Side-chain substitutions in a minibinder against an Agaricomycetes MPN domain-containing protein

Target sequence: MQNGISRPPRPPSPGSRILSADQIKSDDADTVFKKTELKVTHVPDDLTTRFLSIASLNTDKHKETCGLLLGKKGRLQDVDIYKVTDLVIPKQRSASDSCLMVEDEVTVYGEERNLITLGWIHTHPHSSCFMTSSDMHILANFQRHLPEFFAIICSPNHYPETGVFRLTDPPGLKRVMTCKDTDPLHSHKHQLPLYTDADKGHIVFVSETLPTIADLR

Starting minibinder, 93 residues: MSVKGYDIESPNHKLFLEFMEDNYDEIMDYLEDNREDIKKALKKAKTLKAKVKVPLDMVIYRYGEWGELLDDEESEATFNFLAEFFKDFLDSI

The two are predicted to dock like this:
């Protein structure tokens, strides 16, 4: 009987995220909370529309498309921010539920232009807008190196069409980083959410700039 | 309505549908809070399957950690449950 495990708890309301007791209990609460202050990150508000257009042939063939969002530090009224400036579509192998990209090309592109890799974007051509186990593992590998790192998922045949996500920290980032590839993610214990809406947090879509698009395919 | 009344073969579908059943009131409150957006999305939906897909996509978006459980192939029994689950809401639009 599949229900021999305890029923999952009622999911928490969106936009209401609480640090775990373990995170808060660390040596100094003020020191711990420094890591939860994320720089505001500006994203051009037409970015997803442009990406979906670039991805449309793959989407019509039920294949994913992926890219990386690069940018630089900026300032807004004496506060440091990040600005996404470039959408880079590297060479990639796309399938219905995966997209393997040649990351070395993006590294070279970024180094030549002094850009930081700030985000990841990909399509779900046949599934709705949520983070799969595979998506969470990919995002974790980036987010562990940059707390502000985020993912955009585009599901053009579903509603909502777009989601902007980050792993919760805690518990999502640590949980995903300690999960082995062969283990299922979290089907049997009551847990706080593993990911959350980043655009209800540090990600802000802005109209004042257009992204540079580098389609390297 | 009850998941037991439907011949659901997929254990993963059963888990998700039972979750939806257990959270019926919260799900309906969520759909009502987004009524105008759902109404706009439904203008493009011409079949019952397309109409049911709209609120289903929103539930999966809200409860995404559960959404991978519907990653199996289509199931007529699962669709019949979903159509009944959302029937009163869709009729109210």
């Amino acid at each position: 009987m599949q229900n021999g495990i305890s029923r999952p708890p009622r999911p928490p309301s969106p936009g209401s995220r609480i640090l775990s007791a373990d995170q808060i209990k660390s040596d100094d609460a003020d020191t711990v909370f420094k890591k939860t202050e994320l720089k505001v990150t500006h994203v051009p508000d037409d970015l997803t529309t442009r990406f979906l257009s670039i991805a449309s042939l793959n989407t019509d063939k039920h294949k994913e498309t992926c890219g990386l969002l690069l940018g630089k530090k900026g300032r807004l009224q004496d506060v440091d921010i990040y600005k996404v400036t470039d959408l880079v579509i590297p060479k990639q192998r796309s399938a219905s539920d995966s997209c393997l990209m040649v990351e070395d090309e993006v590294t070279v592109y970024g180094e030549e232009r002094n850009l930081i890799t700030l985000g990841w974007i990909h399509t779900h051509p046949h599934s709705s807008c949520f983070m799969t186990s595979s998506d969470m593992h990919i995002l974790a590998n980036f987010q562990r190196h940059l707390p502000e790192f985020f993912a955009i998922i585009c599901s053009p045949n579903h509603y909502p069409e777009t989601g902007v996500f980050r792993l919760t920290d805690p518990p999502g980032l640590k949980r995903v980083m300690t999960c082995k590839d062969t283990d299922p993610l979290h089907s049997h214990k009551h847990q706080l959410p593993l990911y959350t809406d980043a655009d209800k947090g540090h990600i802000v879509f802005v109209s004042e700039t257009l992204p540079t698009i580098a389609d390297l395919r | 309505m009850s998941v037991k009344g439907y011949d659901i073969e997929s254990p993963n579908h059963k888990l998700f549908l039972e979750f939806m059943e257990d959270n019926y009131d919260e799900i309906m409150d969520y759909l009502e809070d987004n009524r105008e957006d759902i109404k706009k999305a439904l203008k493009k939906a011409k079949t019952l399957k397309a109409k049911v897909k709209v609120p289903l996509d929103m539930v999966i978006y809200r409860y995404g950690e559960w959404g991978e459980l519907l990653d199996d192939e289509e199931s007529e029994a699962t669709f019949n449950f979903l159509a009944e689950f959302f029937k009163d809401f869709l009729d109210s639009i």

The site consists mainly of target loops around Phe130, Tyr159 and Leu194. The binder's second helix sets Asp57, Ile60 and Tyr61 against it, flanked by Ala41 from the first helix and Glu65 and Glu68 from the third. Nothing here has been assayed, and all structures and effects on binding are a model's predictions. Each candidate is made from, and compared with, the best design so far, called the working design.

1. The prediction is that D57M with E68S greatly weakens binding. Binder Asp57 hydrogen-bonds to target His158 and the Tyr159 backbone, and binder Glu68 to target Ser133. The candidate cannot be placed reliably; losing these bonds may be why, but neither substitution can be singled out.

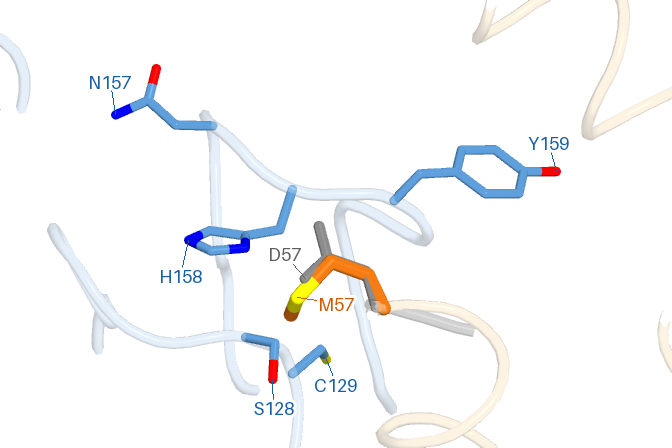
D57M overlaid on the earlier pose, with the old side chain gray, the new one orange, and target residues including His158 and Tyr159 blue. Throughout, dashed lines are the polar contacts of just the one model drawn; the text goes by what most predictions agree on, which may be fewer bonds.

2. Should the binder carry D57G and D71I, its predicted affinity rises. Gly57 gives up the aspartate's hydrogen bonds and only grazes the target, while binder Val54 gains contact with target Tyr159, and binder Met58 with target Pro160. Removing the side chain may let the helix settle against this loop. Binder position 71 makes no lasting contact before or after. Both substitutions enter the working design.

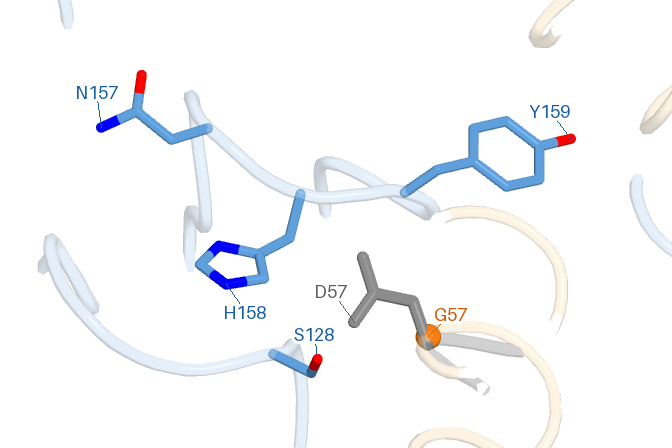
D57G beside target Ser128, His158 and Tyr159.

3. M58F with E65L is modelled as a much worse binder. Binder Met58 rests against target Tyr159 and Pro160, and binder Glu65 against target Leu194. A rigid ring may fit poorly where methionine can flex, but with no dependable pose the cause stays unresolved.

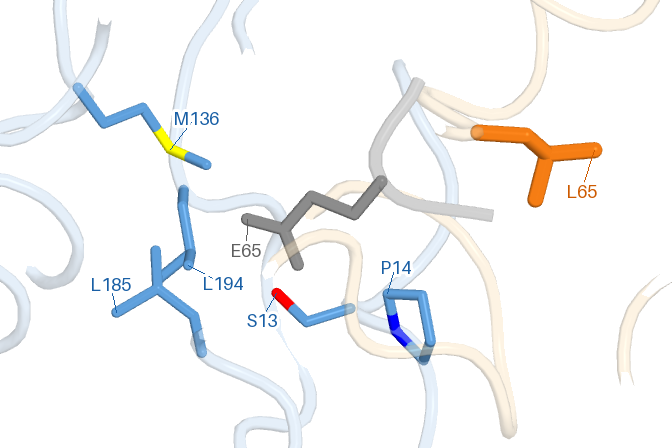
E65L overlaid on the earlier pose, near target Leu185 and Leu194.

4. The expectation is that Y61V sharply weakens binding. Binder Tyr61 lies against target Cys129, Pro160 and Phe165 and hydrogen-bonds to Asp197. The candidate has no reliable placement, plausibly because valine lacks both the ring's reach and its hydroxyl.

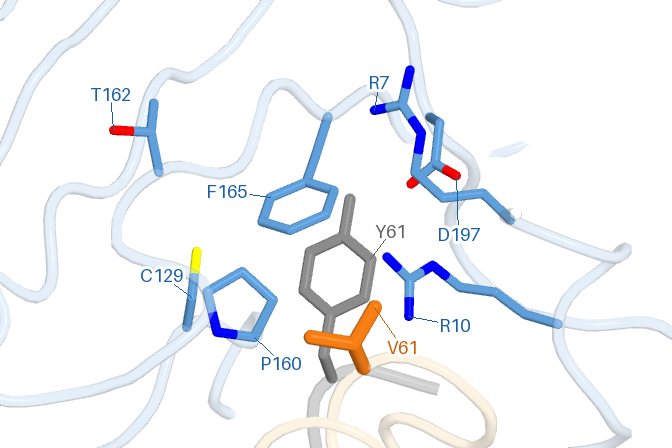
Y61V overlaid on the earlier pose, among target Cys129, Pro160, Phe165 and Asp197.

5. With N34D and Y63L, computed affinity falls steeply. Binder Leu63 loses the tyrosine's contact with target Pro11, and binder position 34, previously free, now brushes target Tyr159. The binder shifts, and its Glu65 leaves target Leu194. Either substitution could be responsible.

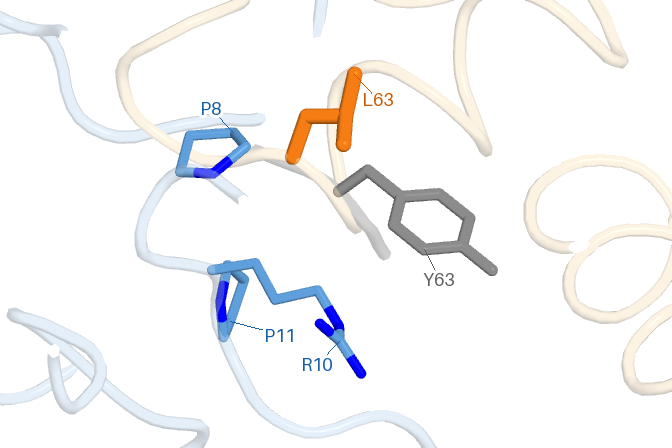
Y63L near target Pro8, Arg10 and Pro11.

6. G57D with W66Y gives a worse predicted binder. The restored Asp57 again hydrogen-bonds to target His158, while binder Tyr66 grazes target Arg7. In the shifted pose, binder Asp37 gains target Tyr159, but binder Val54, Met58 and Ile60 lose target Tyr159, Pro160 and Ser128, respectively. The recovered bond seems not to repay the lost packing.

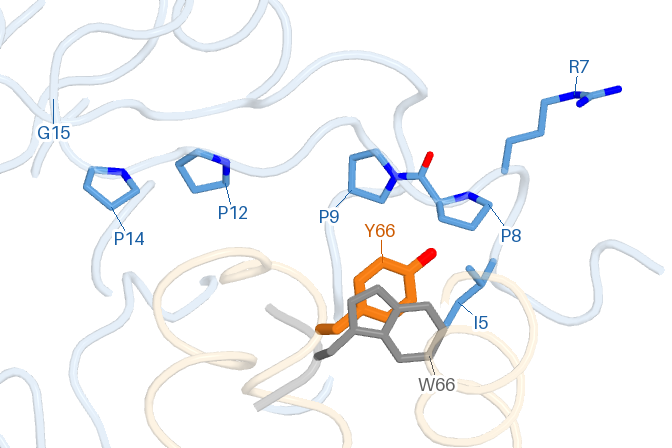
W66Y near target Arg7, Pro12 and Pro14.

7. The prediction is that K40Q with Y61L weakens binding. Binder position 40 has no stable contact in either form. Leu61 retains target Cys129, Pro160 and Phe165 and bonds through its backbone to target Tyr195, but the binder sits differently and lacks the bond to target Asp197, which may help orient it.

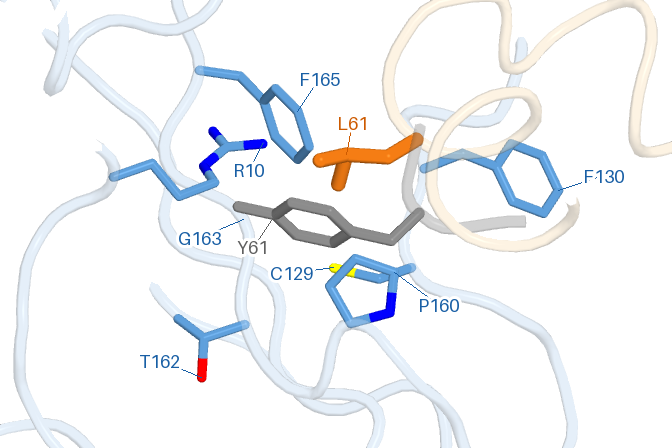
Y61L among target Cys129, Pro160 and Phe165.

8. Should the binder carry H13A, its predicted affinity holds about steady. Neither histidine nor alanine engages the target from this first-helix position. Although binder Glu65 gains contact with target Tyr195, the substitution is not kept.

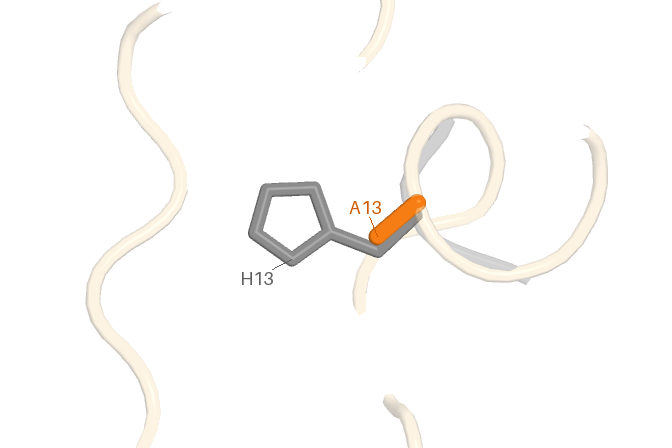
H13A, with no target residue close enough to draw.

9. K53E with Y61H is computed to be a much poorer binder. Glu53 loses the lysine's hydrogen bond to the backbone of target Asn157. His61 still meets target Pro160 and Phe165, and bonds to Cys129, Tyr195 and Asp197. As the pose shifts, binder Asn34 and Arg62 gain hydrogen bonds, while Ile60 leaves target Ser128. Extra polar contacts apparently fail to offset what the pair disturbs.

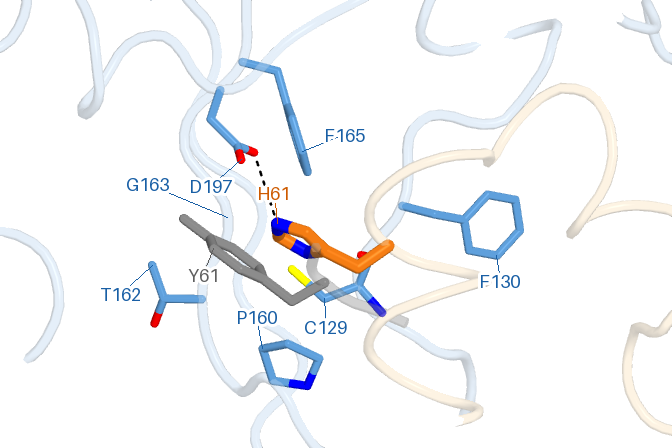
Y61H among target Cys129, Pro160, Phe165 and Asp197.

10. The expectation is that W66Y alone leaves binding essentially unchanged. Binder Trp66 has no persistent contact, and tyrosine only skims target Ser187 in a shifted pose, so tryptophan stays. This points to G57D as the likely liability in candidate 6.

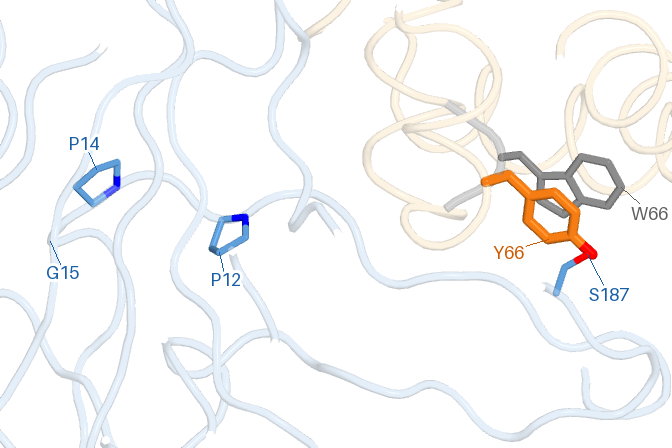
W66Y near target Pro14 and Ser187.

11. With Y61L alone, modelled affinity drops sharply. Leucine keeps target Pro160 and Phe165 but exchanges Cys129 and Asp197 for Arg7 and Arg10, and binder Ile60 slips from target Ser128. As in candidate 7, hydrophobic bulk seems insufficient to hold the pose.

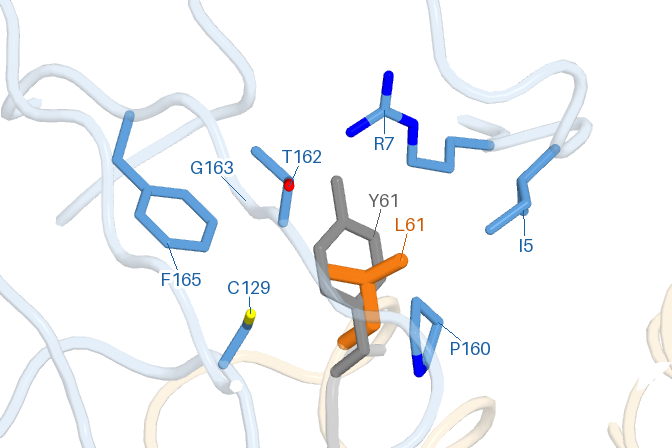
Y61L near target Arg7, Pro160 and Phe165.

12. Y61N yields a far worse predicted binder. Asparagine bonds to the backbone of target Cys129 and touches Pro160, but loses Phe165 and Asp197 as the binder moves. A small polar group appears unable to span what tyrosine does.

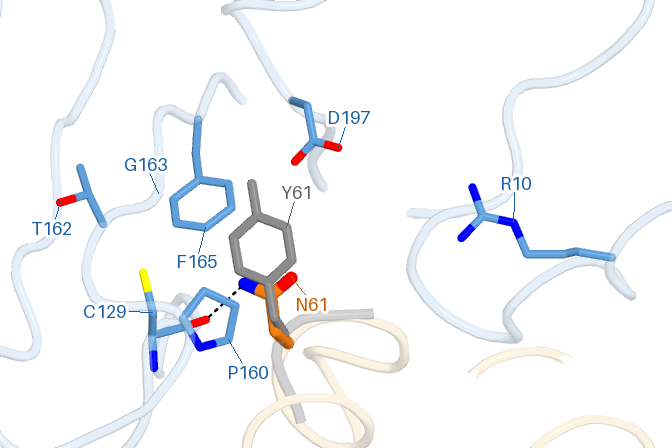
Y61N among target Cys129, Pro160, Phe165 and Asp197.

13. The prediction is that A41D greatly weakens binding. Both alanine and aspartate touch target Tyr159, but binder Val54 loses its contact with that ring. A larger, charged side chain probably suits this close, nonpolar packing poorly.

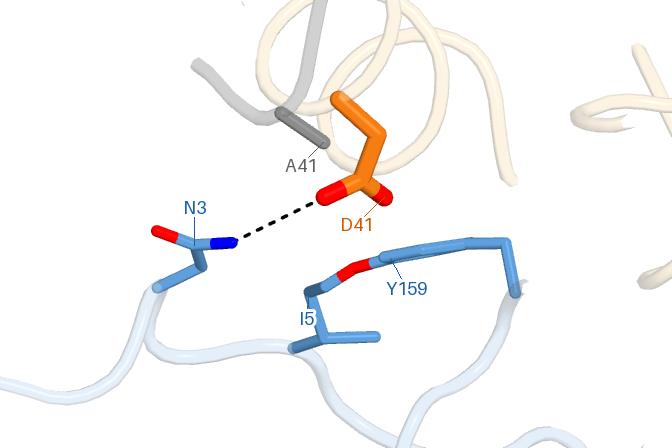
A41D beside target Asn3, Ile5 and Tyr159.

14. Should the binder carry L70M, its computed affinity rises. Neither leucine nor methionine makes sustained target contact from this third-helix position. The pose shifts, suggesting an indirect effect that the residue's own contacts do not explain. Met70 joins the working design.

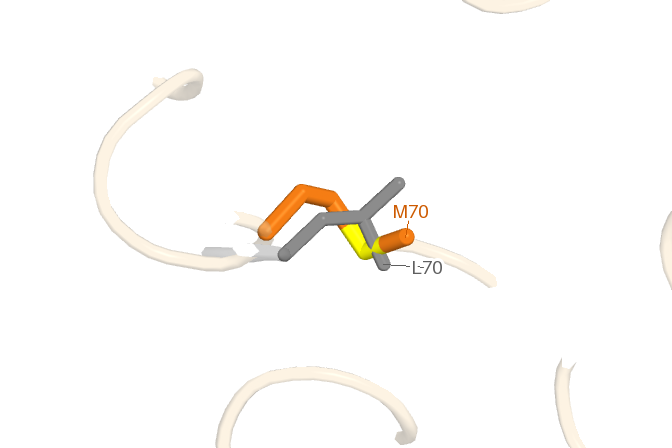
L70M, with no target residue within drawing range.

15. S75D with T78A is modelled as a much worse binder. Neither position holds the target before or after, yet the pose moves. Binder Glu65 loses its hydrogen bond to the backbone of target Leu194, and binder Ile71 loses the contact it now makes with target Phe130. The pair may unsettle the loop and fourth helix that follow these residues.

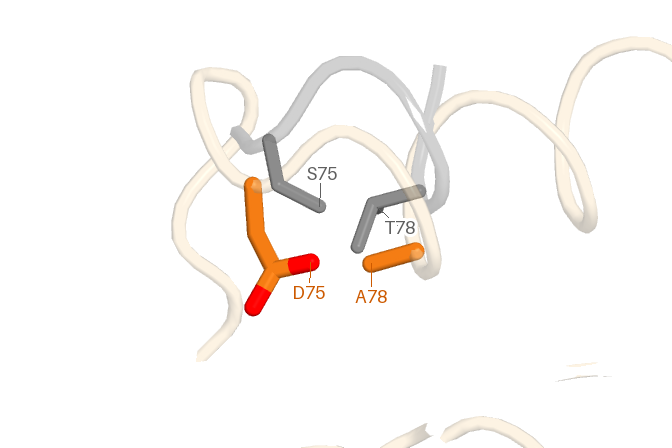
S75D and T78A, with no target residue near enough to show.

The best design overall is candidate 14, which carries D57G, L70M and D71I. It has a confidently modelled interface and is predicted to bind far better than the start.

Final sequence: MSVKGYDIESPNHKLFLEFMEDNYDEIMDYLEDNREDIKKALKKAKTLKAKVKVPLGMVIYRYGEWGELMIDEESEATFNFLAEFFKDFLDSI

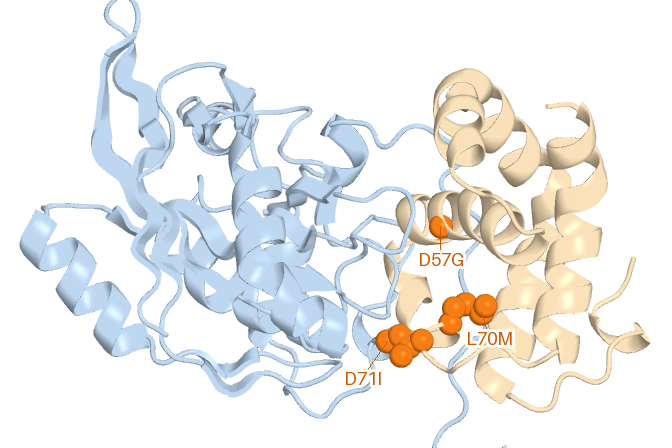
The final complex, with the target pale blue, the binder pale orange and side chains that differ from the start as orange spheres.

The predictions favor tyrosine at binder position 61, where it meets target Cys129, Pro160 and Phe165 and bonds to Asp197; every candidate replacing it fares worse. Around target Tyr159 and Pro160 they favor nonpolar packing by binder Ala41, Val54 and Met58, with glycine at 57 apparently making room. Binder Ile60 and Ile71 cover target Phe130, binder Phe19 and Trp66 meet target Pro11, and the glutamates at 65 and 68 bond to the backbones of target Leu194 and Ser133. Methionine is preferred to leucine at 70, for reasons that remain unclear. Aspartate is best avoided at 41 and probably at 57, and changes at 75 and 78 deserve caution even though neither position steadily touches the target.